Engineer: The target is ferredoxin from Clostridium: MAIVTKTMDPYQAGIYACNRCSQACYECLDVCLNEQDINPKKNCVKILIECAKVCEMAVGLMAMNADFAKDYCKICATICDSCAKECEMVQEEYCQKCAQECTTCAEECNKMSGM

The starting minibinder is: SEDVLDILLVMVPVLQAVGFLTKDQAKDIKDDLKKNVGKLSKEKVAEIVDKYAPNDSFAKPFLVDSYLIADFVFNN

Backbone model:
């Protein structure tokens, strides 16, 4: 349900997933930054930044019902899927939890892109 | 650094795909970012976007913000 208008928003599931994914990516980044050596996780760190930023933009575009929001969601799904795959390669619980949020986000963004 | 540049080079095609940059603008911005890999700053990123997309109101703040987060991550 939309927050301001209190109406059904067809993008609401995608907005929810992108907000969670963006937050999870920044939380995962914070954990990585508190480690002494991020070089073993460098690829994961790069994709986490990309995914977080792309998901933030997706929320805004979907909330505004922008004409290109569907096409953007396809791009967002691709980046979220890549983020999930990179995070899964890191055998740490916090990265695995982030990978789960990114996987869910990719699935919801694919649904939004097909509407 | 090269890590910061790599992130920006992913973000430019995203902006092109959603229509905030034309194909030619995106190419020119990417090429100029590569030339300036050793000199990247928020001011240089903004300058490069202004050079090729002077009437843009969205791509510049998005790329500058992406730079700041990437710079914080890799240079702090």
């Amino acid at each position: 349900m939309a927050i301001v208008t209190k109406t059904m928003d067809p993008y609401q599931a995608g907005i929810y997933a992108c907000n969670r994914c963006s937050q999870a990516c920044y939380e995962c980044l914070d954990v990585c930054l508190n480690e002494q050596d991020i070089n073993p996780k460098k690829n994961c760190v790069k994709i986490l930044i990309e995914c977080a930023k792309v998901c933030e933009m997706a929320v805004g575009l979907m909330a505004m019902n922008a004409d290109f929001a569907k096409d953007y969601c396809k791009i967002c799904a691709t980046i979220c899927d890549s983020c999930a795959k990179e995070c899964e390669m890191v055998q740490e619980e916090y990265c695995q939890k982030c990978a789960q949020e990114c996987t869910t986000c990719a699935e919801e963004c694919n649904k939004m892109s097909g509407m | 650094s090269e890590d910061v540049l790599d992130i920006l080079l992913v973000m430019v095609p995203v902006l092109q795909a959603v229509g905030f940059l034309t194909k030619d603008q995106a190419k020119d911005i990417k090429d100029d970012l590569k030339k300036n890999v050793g000199k990247l700053s928020k001011e240089k990123v903004a300058e490069i976007v202004d050079k090729y997309a002077p009437n843009d109101s969205f791509a510049k703040p998005f790329l500058v913000d992406s730079y700041l987060i990437a710079d914080f991550v890799f240079n702090n």

Analyst: All structures and outcomes here are computed by a structural model, so they are plausible but untested by measurement.

Engineer: True or false: the S66->T mutant binds less tightly than the starting design.

Analyst: False; it is predicted to bind more tightly, and becomes the incumbent. Serine and threonine both only graze the target's K53 from the binder's fourth helix. Elsewhere, binder F74 gains contact with target K42, so the added methyl group may act indirectly, by adjusting how that helix sits.

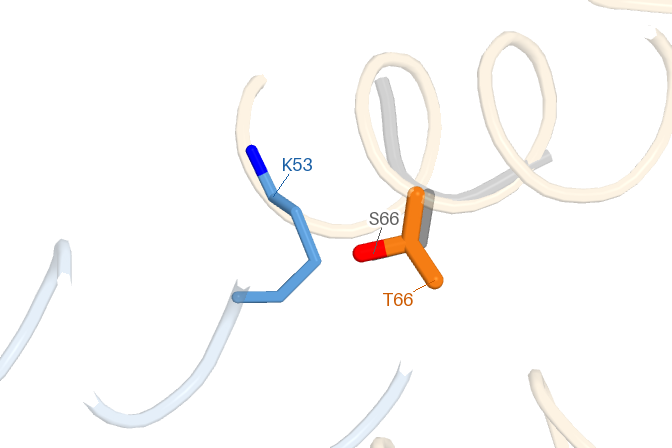
S66->T beside K53, with the old side chain gray, the new one orange and target residues blue. Only one of the repeated predictions is pictured each time, with dashes for its possible hydrogen bonds; some don't hold up in repeat predictions, and the text doesn't count them.

Engineer: Does binding survive M11->D with F74->L intact?

Analyst: No, predicted binding weakens sharply. Binder M11 lies against the target's E50 and V54, and aspartate replaces that packing with a negative charge near E50. Binder F74 rests on target I38, K42, V45 and K46, which the smaller leucine hardly reaches. Either change could account for the loss.

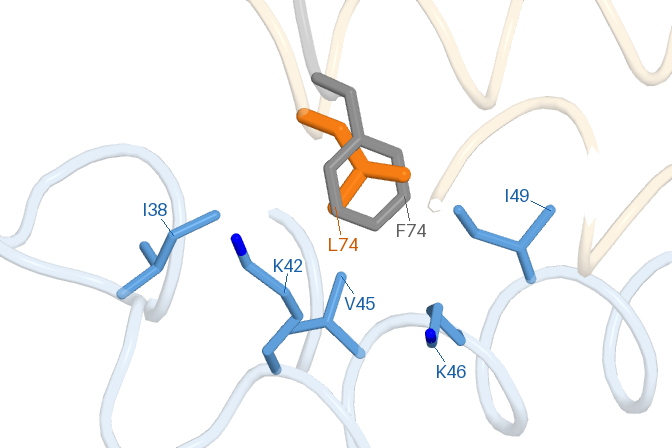
F74->L with target I38, K42, V45, K46 and I49.

Engineer: Should I expect F58->Q with D65->V to leave binding intact, or change it?

Analyst: Expect a large change for the worse. The mutant has no reliable modelled placement. In the incumbent, the binder's loop residue F58 makes no consistent target contact, while its D65 forms a salt bridge with target K53, close to the like-charged E56. Valine cannot make that bridge, but the loop substitution may matter too.

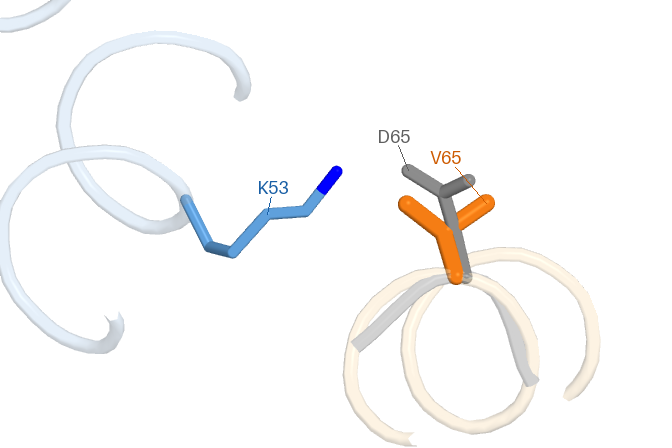
D65->V laid onto the incumbent's pose, beside target K53.

Engineer: Is binding lost with D3->E and F74->M?

Analyst: Yes, predicted binding declines. In the binder's first helix, D3 pairs with the charges of target K42 and K46, whereas the longer glutamate touches both but bridges only to K42. Methionine at binder position 74 keeps target V45 and K46 but lets go of I38 and K42. Both substitutions thin out the same patch.

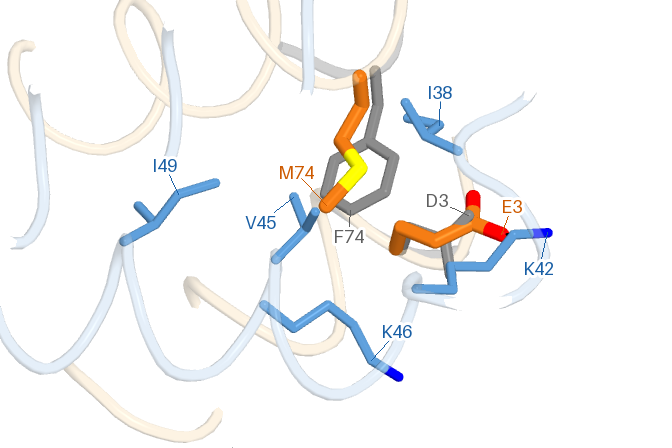
F74->M and D3->E with target I38, K42, V45, K46 and I49.

Engineer: Can I order V14->F with F62->S without worrying about losing binding?

Analyst: No, binding likely drops a long way. At binder position 14, phenylalanine keeps target I75 and trades Y72 for V54 and I79. Binder F62 covers the target's K53 and M57, but serine only brushes M57. Losing that hydrophobic cover is a plausible cause, though extra bulk at 14 could also hurt.

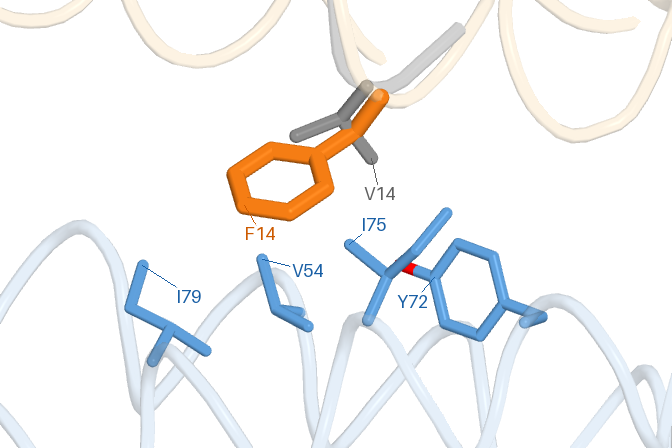
V14->F among target V54, Y72, I75 and I79.

Engineer: True or false: the mutant with I7->W and F74->L binds less tightly than the incumbent.

Analyst: True, far less tightly in the prediction, which finds no trustworthy pose. Binder I7 normally fits against target K46 and I49, where tryptophan may be too large. Leucine also removes the binder's F74 ring from the neighboring patch, so the blame cannot be divided.

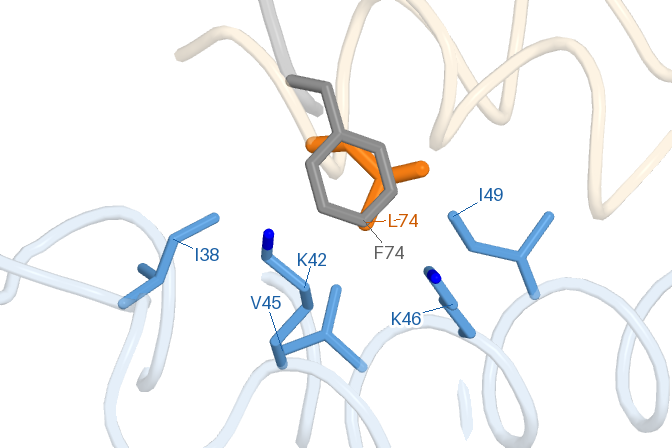
F74->L laid onto the incumbent's pose, with target I38, K42, V45, K46 and I49.

Engineer: Does binding survive V18->G with V73->A intact?

Analyst: Yes, and it is predicted to improve, so both substitutions enter the incumbent. Binder V18 leans on target Y72, while glycine only skims L61, F68 and Y72. Alanine at binder position 73 keeps target L33 and gives up I49. Meanwhile, binder V14 shifts from target I75 to V54, and binder F20 from target F68 to L61. Smaller side chains may let the surfaces settle together differently.

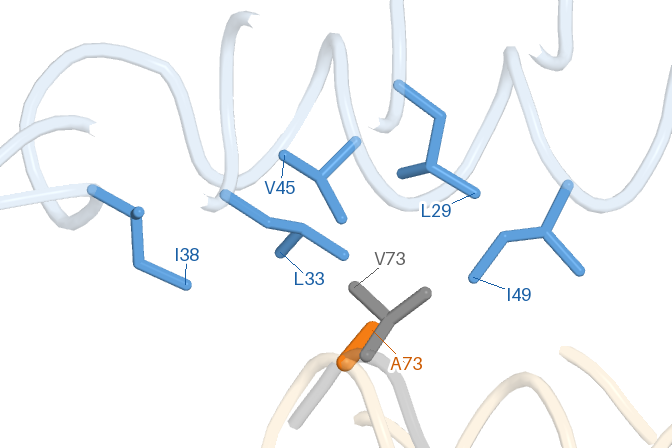
V73->A with target L29, L33, I38, V45 and I49.

Engineer: Should I expect G18->V with F72->W to leave binding intact, or change it?

Analyst: Change it, for the worse, according to the model. Restored valine meets target Y72 again, and binder V14 and F20 return to their earlier partners. At binder position 72, tryptophan rests on target L33 just as phenylalanine does. The reversal suggests that glycine permits a better fit, although the tryptophan keeps this from being a clean test.

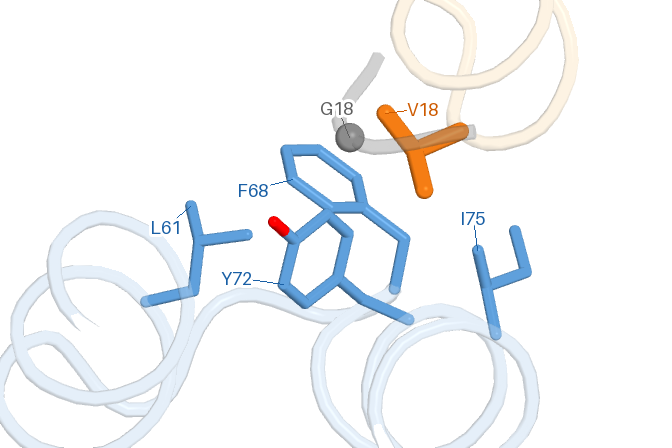
G18->V with target L61, F68, Y72 and I75.

Engineer: Is binding lost with D65->E?

Analyst: No, predicted binding is about the same, and the incumbent keeps D65. That aspartate now makes only marginal contact with target K53. Glutamate reaches far enough for a salt bridge, but also approaches the target's negative E56, so attraction and repulsion may cancel.

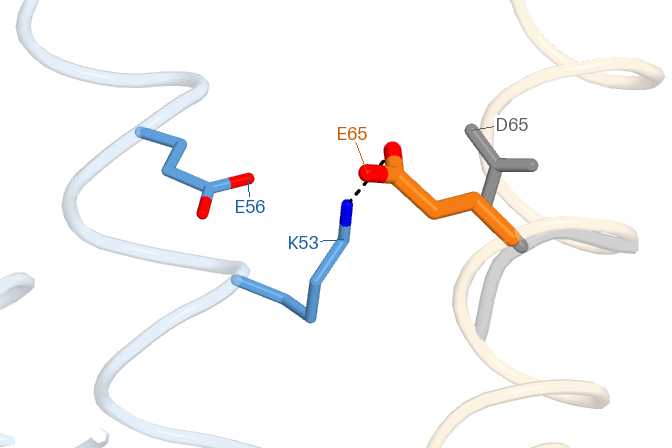
D65->E near target K53 and E56.

Engineer: Can I order I7->L with F72->L without worrying about losing binding?

Analyst: No, expect much weaker binding. Leucine at binder position 7 retains target K46 and I49 and adds E50. At binder position 72, however, leucine loses the ring's hold on target L33, and binder I69 comes away from target Y26. The contacts point toward position 72, without isolating it.

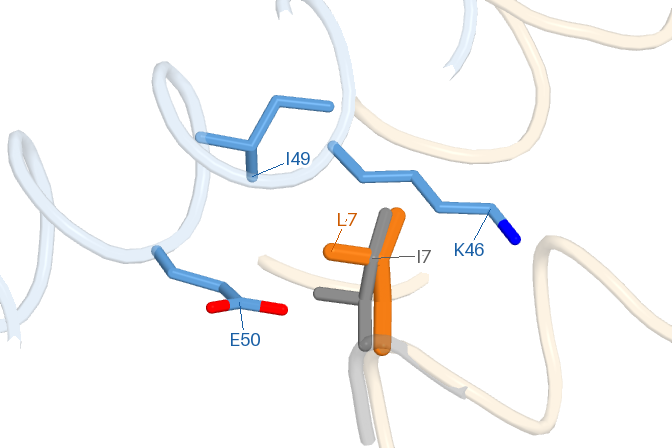
I7->L with target K46, I49 and E50.

Engineer: True or false: the mutant with M11->R and A73->Y binds less tightly than the incumbent.

Analyst: True; predicted binding is far weaker, with no dependable pose. Arginine might seem suited to target E50, but binder M11 also contacts the nonpolar V54, a poor neighbor for a charge. Tyrosine adds considerable bulk where binder A73 meets target L33. Either could disrupt the fit.

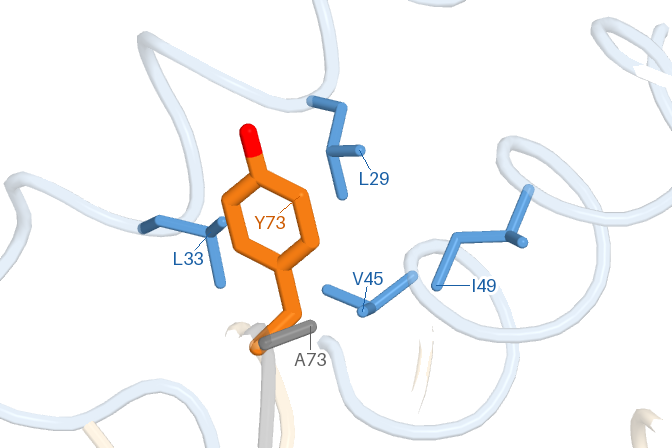
A73->Y laid onto the incumbent's pose, with target L29, L33, V45 and I49.

Engineer: Does binding survive M11->W intact?

Analyst: No, it weakens greatly in the model, which cannot place this mutant with confidence. Here a single substitution is responsible. The space against target E50 and V54 apparently suits a slender, flexible, uncharged chain better than a rigid double ring, which also fits the results with aspartate and arginine.

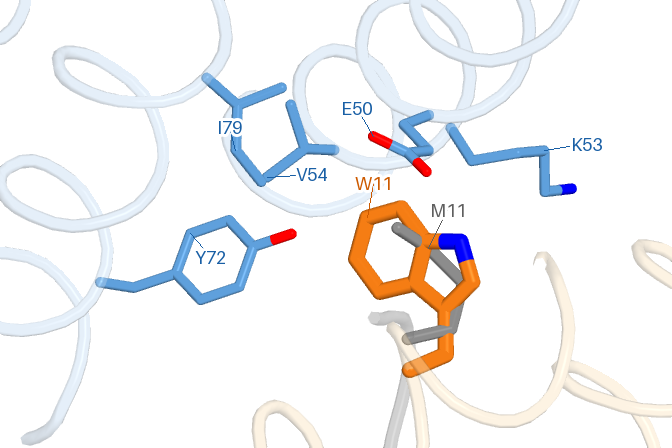
M11->W with target E50, K53, V54, Y72 and I79.

Engineer: Should I expect V10->T with G19->V to leave binding intact, or change it?

Analyst: Expect weaker binding. Threonine preserves binder V10's packing against target E50 and adds a hydrogen bond to it. Valine in the binder's loop rests on target F68, which G19 scarcely touches. These gains don't explain the decline, though burying a hydroxyl or stiffening a glycine loop could carry a cost.

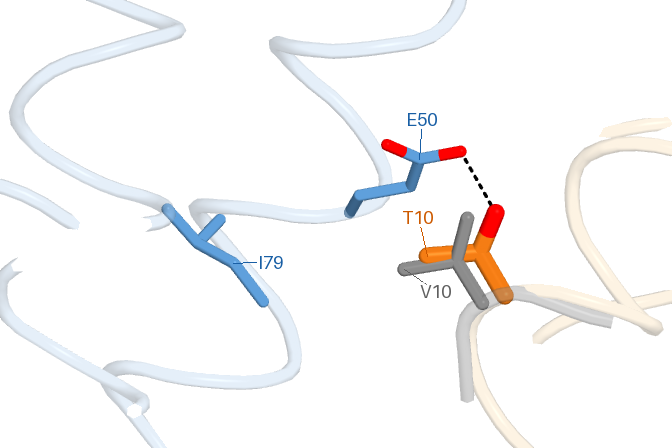
V10->T with target E50 and I79.

Engineer: Is binding lost with F62->E and F74->Y?

Analyst: Yes, predicted binding falls steeply. Glutamate at binder position 62 forms a salt bridge with target K53 but abandons the ring's packing on K53 and M57. Tyrosine at binder position 74 holds only target V45, perhaps because its hydroxyl fits poorly. Binder D3 and M11 also lose packing, and the new bridge does not compensate.

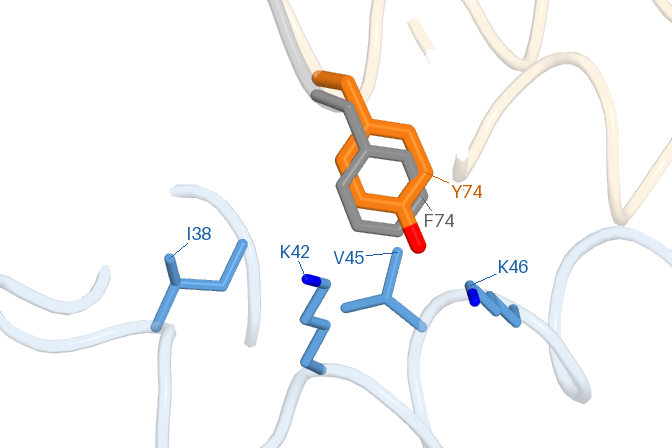
F74->Y with target I38, K42, V45 and K46.

Engineer: Can I order F74->R without worrying about losing binding?

Analyst: No, binding is expected to drop severely, and no convincing pose emerges. Arginine brings a positive charge to a site made of target I38, V45 and the lysines K42 and K46. Together with the leucine, methionine and tyrosine mutants, this suggests the site prefers a broad, wholly nonpolar ring.

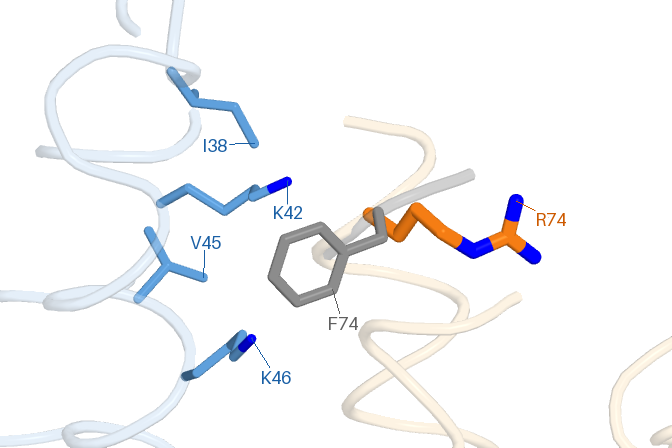
F74->R laid onto the incumbent's pose, with target I38, K42, V45 and K46.

Engineer: True or false: the mutant with I7->D and V10->N binds less tightly than the incumbent.

Analyst: True, its modelled binding is weaker. Aspartate at binder position 7 still touches target K46, but loses I49 and puts a like charge beside E50. Asparagine at binder position 10 hydrogen-bonds to target E50. As with threonine, that bond comes with no overall gain.

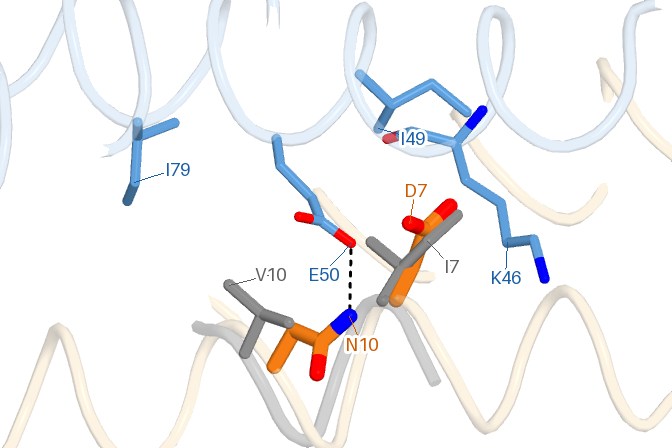
I7->D and V10->N with target K46, I49, E50 and I79.

Engineer: Does binding survive V14->A with I69->L intact?

Analyst: Yes, and predicted binding improves greatly, making this the incumbent. Alanine touches the target only lightly where binder V14 presses on V54 and Y72. Leucine keeps binder I69's partners, target Y26 and I49. Elsewhere, binder D6, V10 and A17 gain packing on target K46, I79 and Y72, respectively. Less bulk may let the first helix sit closer, and both new residues favor helices, but neither can be credited alone.

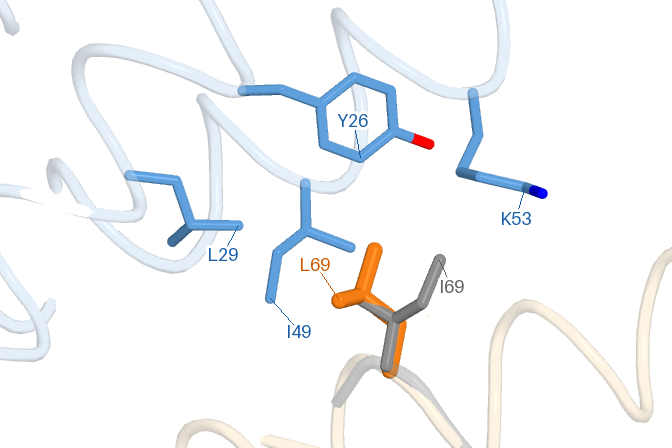
I69->L with target Y26, L29, I49 and K53.

Engineer: Should I expect D3->A with F62->L to leave binding intact, or change it?

Analyst: Change it, much for the worse, in a prediction that leaves the pose uncertain. Alanine cannot make binder D3's salt bridges to target K42 and K46, and leucine offers target K53 and M57 less surface than binder F62 does. Either loss may contribute.

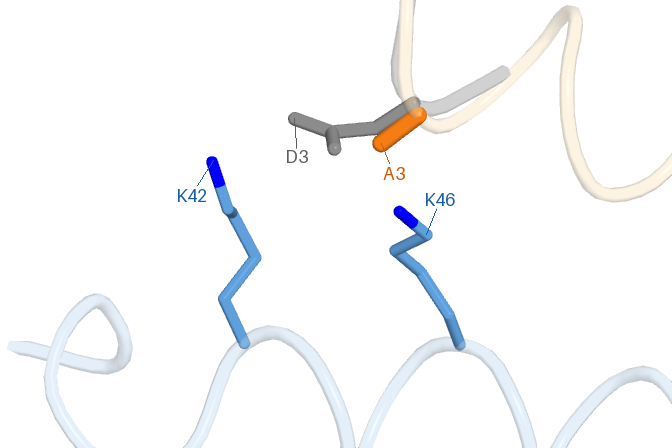
D3->A laid onto the incumbent's pose, with target K42 and K46.

Engineer: Which design is best overall?

Analyst: The one carrying S66->T, V18->G, V73->A, V14->A and I69->L. It has a confidently modelled interface and is predicted to bind far better than the starting design.

Its sequence is: SEDVLDILLVMVPALQAGGFLTKDQAKDIKDDLKKNVGKLSKEKVAEIVDKYAPNDSFAKPFLVDTYLLADFAFNN

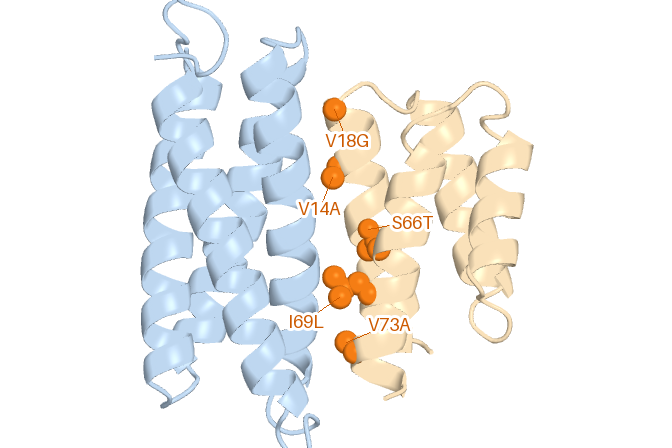
The final complex, with the target pale blue, the binder pale orange and side chains that differ from the start as orange spheres.

Engineer: What does this target want from a binder?

Analyst: The predictions favor hydrophobic packing along its helices, with acidic binder residues D3 and D6 meeting the target's lysines at 42 and 46. The clearest requirements are binder F74 against target I38, K42, V45 and K46, and binder M11 against target E50 and V54.

Paired substitutions give less certain support for keeping binder F62 on target K53 and M57, binder F72 on target L33, and nonpolar chains at binder positions 7 and 10. They also favor leucine at binder position 69, against target Y26 and I49, and small residues at binder positions 14, 18 and 73. Threonine helps at binder position 66, while 65 accepts either acid.

The predictions argue against bulky rings or charges at binder position 11, a positive charge at 74, acids close to target E50, and trading hydrophobic packing for a hydrogen bond or salt bridge.